Scientist: The target is a carrier domain-containing protein from Bacillota, possibly just one domain of it, and the binder is a 90-residue minibinder.

Target: MEETISFVQFQHIFAEYLGIDASRLTREVNLLLELGVDSLSLVNAMLRLEREYQVLFSAEDTVMTRTLGEAYDLFIKYRSLGDGVQSGF

Starting design: SLNIAGLSPGELRQLLDDDAGIVRFLKRKKRAIRRRARAGADPEEVRAQRDAMRQIARDLRDHLRRVKRLRPEGAPVAQDLIEQVDEVLA

The two are predicted to dock like this:
Amino acid sequence: MEETISFVQFQHIFAEYLGIDASRLTREVNLLLELGVDSLSLVNAMLRLEREYQVLFSAEDTVMTRTLGEAYDLFIKYRSLGDGVQSGF
Amino acid sequence: SLNIAGLSPGELRQLLDDDAGIVRFLKRKKRAIRRRARAGADPEEVRAQRDAMRQIARDLRDHLRRVKRLRPEGAPVAQDLIEQVDEVLA
């Protein structure tokens, strides 16, 4: 019984937030350099992801993350950490 | 595509709410970068984090200036956010 969001599901969520075709969102794509979207759109997409999926990224992780695959790995990591420790901050 | 001049009043409010969220993110990042610097984090990493934050702040300021120019009803909110972005950049 799998409740984990798959990478493919993550691609479609992020593509919808950015208004781009999901096929452009490979694991290896560099988020800032290769998508042709501006930095504000990327920040907004990340903030929307946090809000809608109750994931609490550190600011440091968001700066150090360069590719979609890295973003997905952090999303999965923080989603599992947040499920049992959410305090409503 | 985003047409600031053509937004409904509700869409403009949502845009400015989103922009305010980015301002809050930038303030949080600035504090985190300062904490890392004081804790002795690698200066090259701290500089890269600060530069990335500052680029987002400049892009947001340019965007807010466009909102202020194109939408007079949103200008007071946009101006307040510009002032907060300027504080982040100071």

How does the binder sit?

Colleague: Its first two helices cover a largely hydrophobic patch that includes the target's Leu40, Val43, Leu47 and Val63. All structures and outcomes here are computer predictions, with no experiment to confirm them.

Scientist: The first round puts glutamate in place of the binder's Arg13, which has no steady target contact. What happens?

Colleague: Predicted affinity is higher, so this becomes the current lead. Glu13 makes no steady contact either, so any benefit of the charge reversal is presumably indirect.

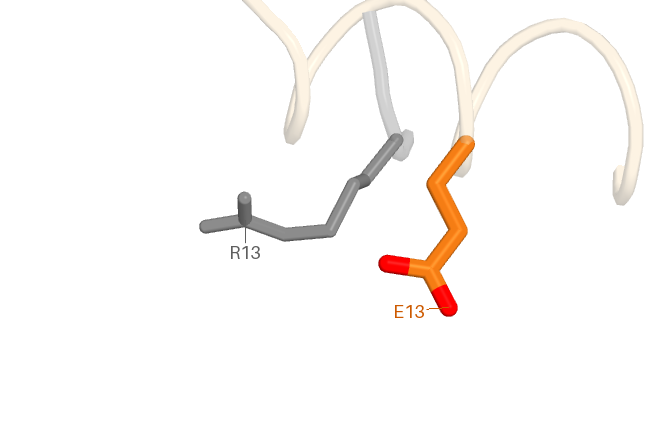
Glutamate in place of Arg13, with the old side chain gray, the new one orange, and no target residue (otherwise blue) close enough to draw. The close-ups each come from a single predicted structure, whose polar contacts are dashed; the text counts only contacts that most of the models share.

Scientist: And alanine in place of Pro76, away from the interface in the binder's third helix?

Colleague: The prediction is essentially unchanged, and the proline stays. Alanine also sits clear of the target.

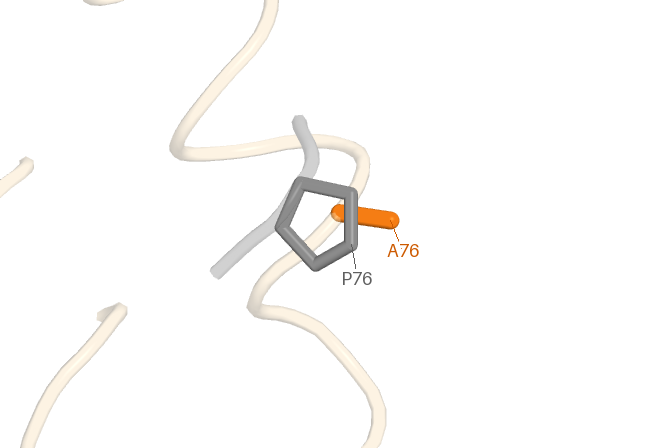
Alanine in place of Pro76, with no target residue nearby.

Scientist: What about serine in place of Arg36, which grazes the target's Val63 and Met64?

Colleague: It underperforms in silico. Serine seems too short to reach, and the binder also loses Phe25's contact with target Thr62 and Ala32's with target Ala59.

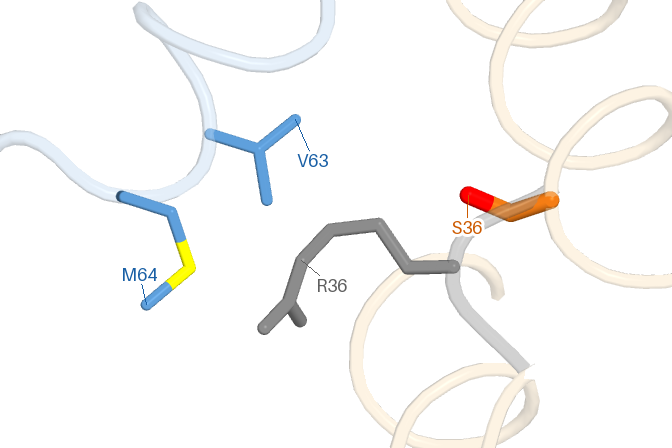
Serine in place of Arg36, beside target Val63 and Met64.

Scientist: The binder's Leu60 rests on target Leu40. How does valine in place of Leu60 fare?

Colleague: That comes out behind in the prediction. Valine still meets Leu40, but it is shorter and less suited to a helix, which may loosen the fit.

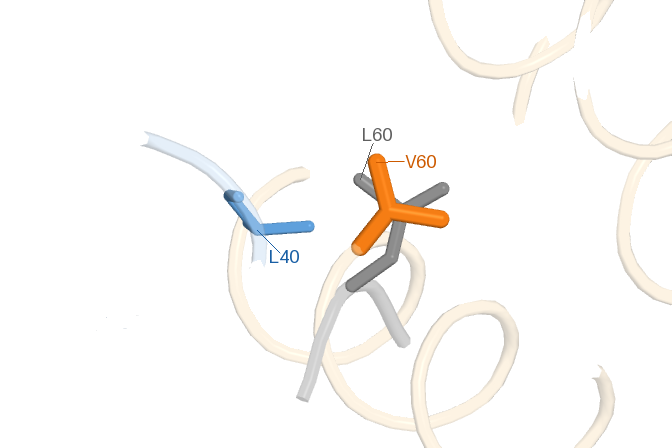
Valine in place of Leu60, beside target Leu40.

Scientist: Now isoleucine in place of Phe25 and tyrosine in place of Ile33. Phe25 lies against the target's Val43, Met46, Leu47 and Thr62, and Ile33 against its Val63.

Colleague: Predicted affinity is far lower, and the binder has no reliable placement. Losing the broad ring or adding bulk at 33 could each be responsible.

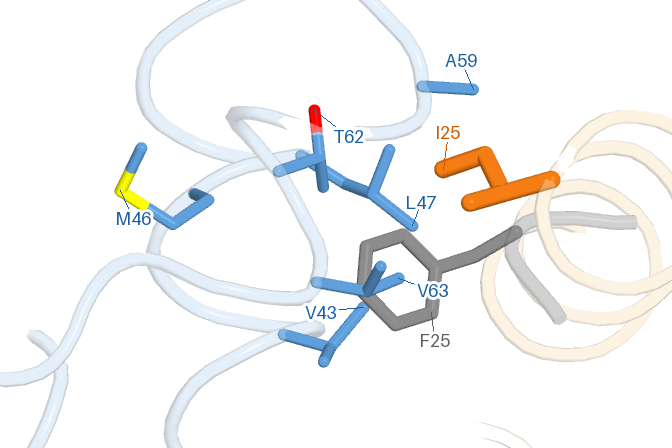
Isoleucine in place of Phe25, near target Val43, Met46, Leu47 and Thr62.

Scientist: What of leucine in place of Ile22, with serine in place of Ala32? Ile22 nestles among the target's Leu40, Val43 and Asn44, while Ala32 meets its Ala59 and Glu60.

Colleague: The pair falls far behind in the prediction, with no trustworthy pose. One mutation reshapes a packed side chain and the other adds polarity, and this round cannot separate them.

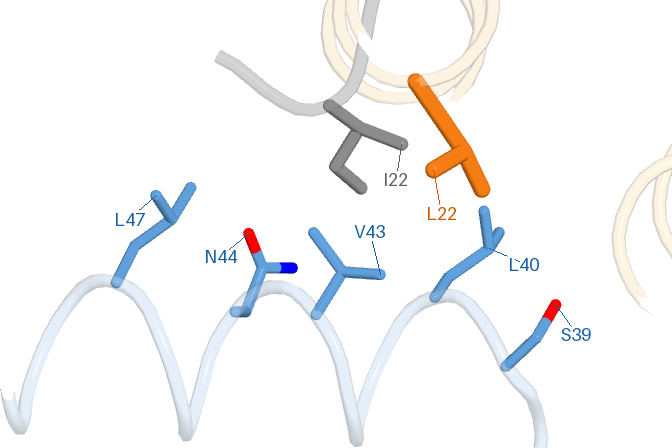
Leucine in place of Ile22, near target Leu40, Val43 and Asn44.

Scientist: Next is histidine in place of Gln49, which leans on target Val63.

Colleague: Predicted affinity drops. Histidine keeps that contact, but the binder's Ala32 parts from target Glu60. Perhaps the rigid ring adapts less readily than glutamine.

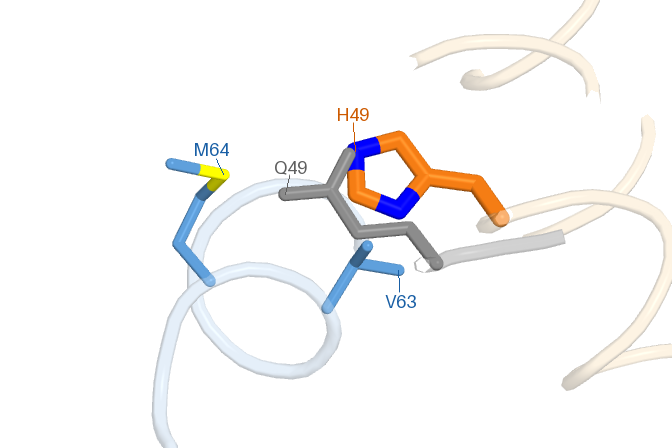
Histidine in place of Gln49, beside target Val63 and Met64.

Scientist: Suppose we have leucine in place of Asp18, which brushes target Asn44, and tryptophan in place of Phe25, on that hydrophobic patch?

Colleague: Together they underperform in silico. Leu18 only skims the target's Asn44 and Arg51, while Trp25 keeps Val43 and Leu47 but loses Met46 and Thr62. The larger ring may fit poorly, though either mutation could be the cause.

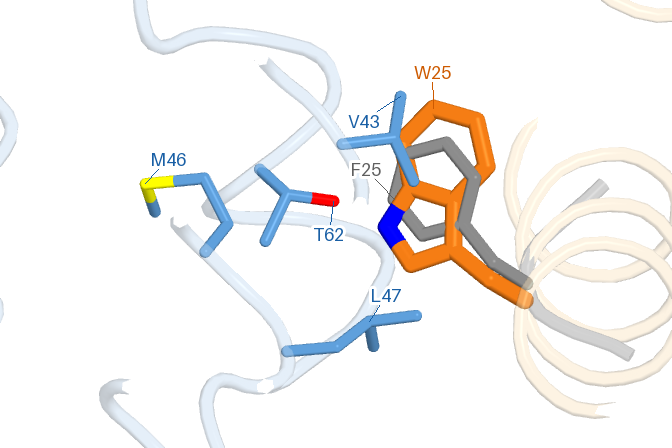
Tryptophan in place of Phe25, near target Val43, Met46, Leu47 and Thr62.

Scientist: How about alanine in place of Ile22, by target Leu40, Val43 and Asn44, plus asparagine in place of Asp59? The aspartate hydrogen-bonds to target Ser39 and touches Leu40.

Colleague: Predicted affinity is much lower. Ala22 hardly reaches its neighbors, and Asn59 keeps the hydrogen bond but loses Leu40, although the binder's Ile56 now meets target Ser39. Weaker packing is a plausible cause, but neither mutation is isolated.

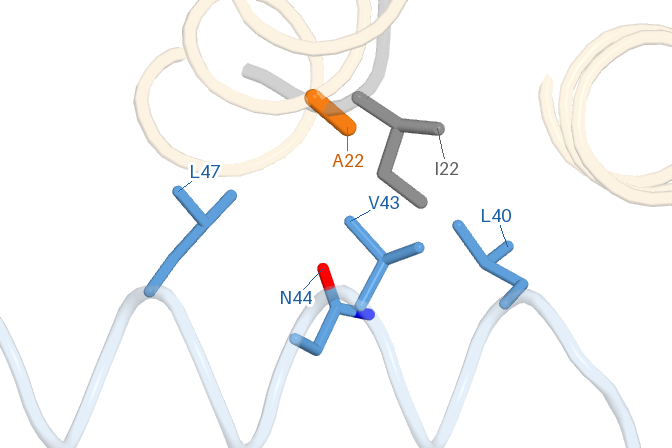
Alanine in place of Ile22, near target Leu40, Val43, Asn44 and Leu47.

Scientist: The binder's Arg35 forms a salt bridge with target Glu60. What does leucine in place of Arg35 do?

Colleague: It comes out about level in the prediction, and is not kept. Leucine makes no steady contact, and binder Ala32 loses Glu60, so the bridge appears to add little.

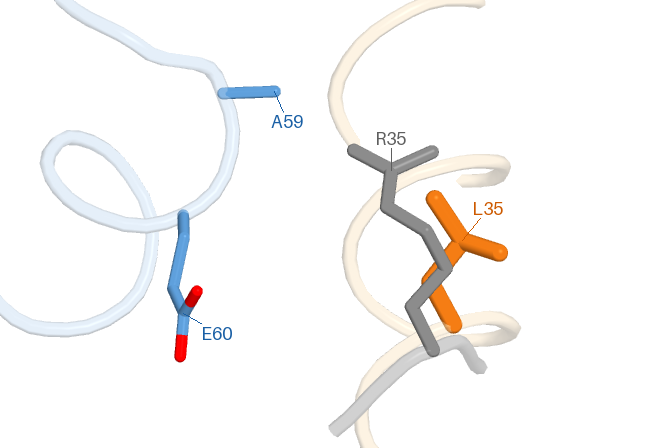
Leucine in place of Arg35, near target Ala59 and Glu60.

Scientist: And phenylalanine in place of Ile33, against target Val63?

Colleague: This underperforms in silico. The ring only grazes Val63 and binder Phe25 loses target Thr62, though binder Gln49 gains a hydrogen bond to Val63's backbone. An aromatic seems awkward here, as the tyrosine also suggested.

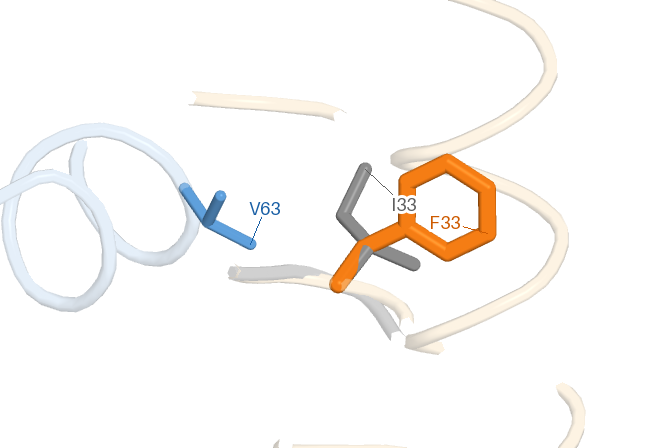
Phenylalanine in place of Ile33, beside target Val63.

Scientist: What about leucine in place of Ile22 alone, at the spot formed by target Leu40, Val43 and Asn44?

Colleague: Predicted affinity falls sharply, and no dependable pose emerges. This mutation suffices without the serine at 32. The two residues are isomers, so isoleucine's branching near the backbone probably matters.

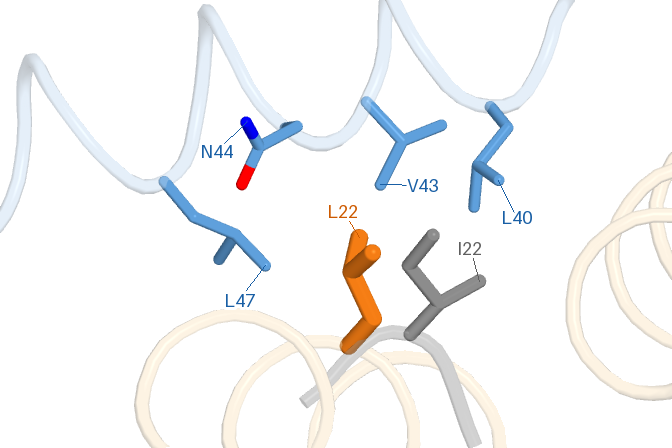
Leucine in place of Ile22, near target Leu40, Val43, Asn44 and Leu47.

Scientist: Then methionine in place of Ala32, which touches target Ala59 and Glu60?

Colleague: It comes out far behind in the prediction. Methionine touches both, but binder Arg35 loses its salt bridge to Glu60. Since that bridge seemed dispensable, crowding is the likelier explanation.

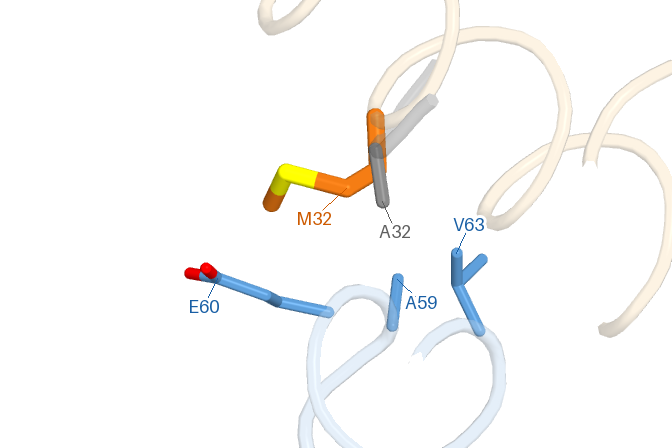
Methionine in place of Ala32, near target Ala59, Glu60 and Val63.

Scientist: In the current lead, Lys29 lies against target Val63. How does alanine in place of Lys29 do?

Colleague: It outperforms in silico and is carried forward. Alanine only brushes the target's Ala59 and Val63. Removing a long, charged side chain may let the hydrophobic surfaces settle together.

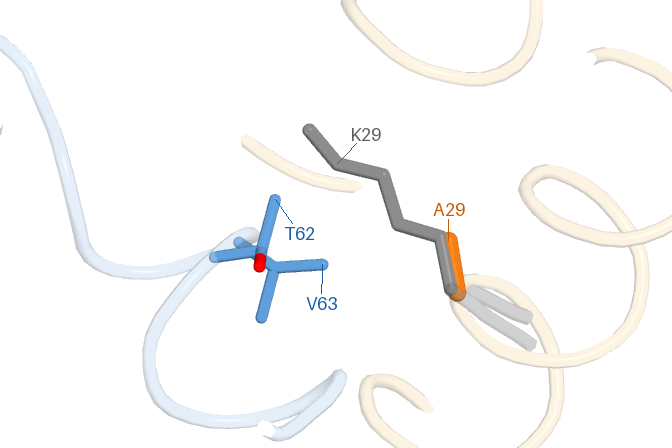
Alanine in place of Lys29, near target Thr62 and Val63.

Scientist: Now glutamate in place of Val77 and methionine in place of Leu81, both in the binder's third helix without steady target contacts.

Colleague: Predicted affinity rises, and both join the current lead. Neither engages the target, yet binder Phe25 gains target Leu47, Ala59 and Val63. Meanwhile, the binder's Ala32, Ile33 and Arg36 lose Ala59, Val63 and Met64, respectively. The helices may have shifted, but neither mutation can take sole credit.

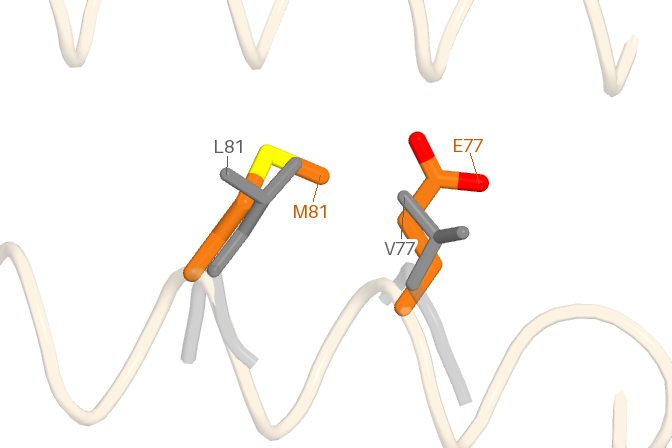
Glutamate in place of Val77 and methionine in place of Leu81, with no target residue nearby.

Scientist: What about valine in place of Ala48, which touches target Met64, and methionine in place of Ile56, which rests on target Val43 and Val63?

Colleague: They underperform badly in silico. Val48 loses Met64, and Met56 keeps only Val43. The binder's Phe25 slips from target Leu47 and Val63 toward Met46, and its Arg28 loses a salt bridge to target Glu50. New contacts from binder Ala32 and Gln49 apparently cannot offset this disturbance, whichever mutation causes it.

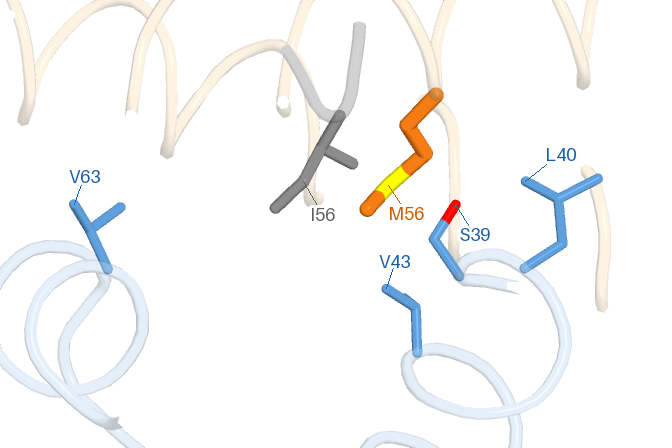
Methionine in place of Ile56, near target Leu40, Val43 and Val63.

Scientist: And arginine in place of Ala48, beside target Met64, with tryptophan in place of Asp59, beside target Ser39 and Leu40?

Colleague: Predicted affinity is far lower, and the binder's position becomes uncertain. Both add bulk and could clash, and the hydrogen bond to Ser39 may be lost.

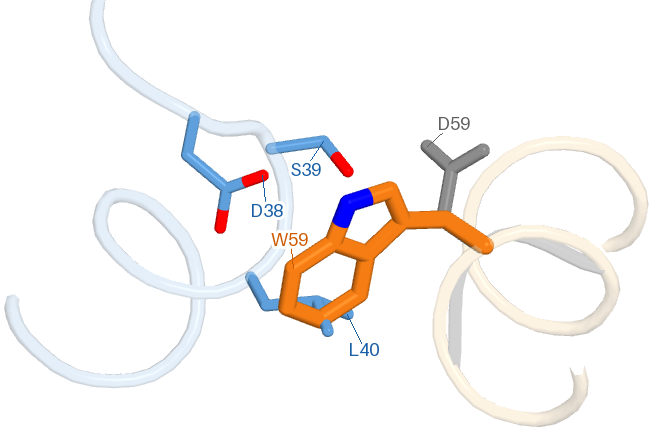
Tryptophan in place of Asp59, laid onto the earlier design's pose near target Asp38, Ser39 and Leu40.

Scientist: Which design is best overall?

Colleague: The one carrying Glu13, Ala29, Glu77 and Met81. It comes out far ahead of the start in the prediction, with a confidently modelled interface.

Final design: SLNIAGLSPGELEQLLDDDAGIVRFLKRAKRAIRRRARAGADPEEVRAQRDAMRQIARDLRDHLRRVKRLRPEGAPEAQDMIEQVDEVLA

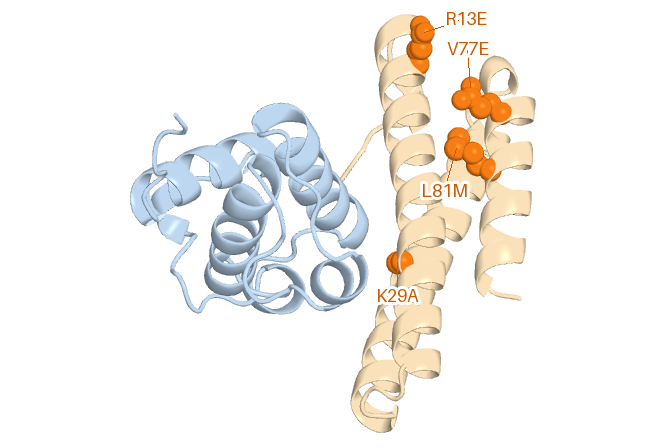
The final complex, with the target pale blue, the binder pale orange and the mutated side chains as orange spheres.

Scientist: So what does this target want from a binder?

Colleague: The predictions favor closely fitted hydrophobic side chains. The binder's Ile22 suits the target's Leu40, Val43 and Asn44, Phe25 spans the patch from Val43 to Val63, Ile56 touches both those valines, and Leu60 covers Leu40. At the rim, binder Asp59 hydrogen-bonds to target Ser39 and binder Arg28 pairs with target Glu50, though neither is tested alone.

Elsewhere on the binder, they favor alanine at 29, 32 and tentatively 48, isoleucine at 33, arginine at 36 and glutamine at 49. They argue against bulk at 32, aromatics at 33, shortening 36 or 60, and even a swap as mild as leucine at 22.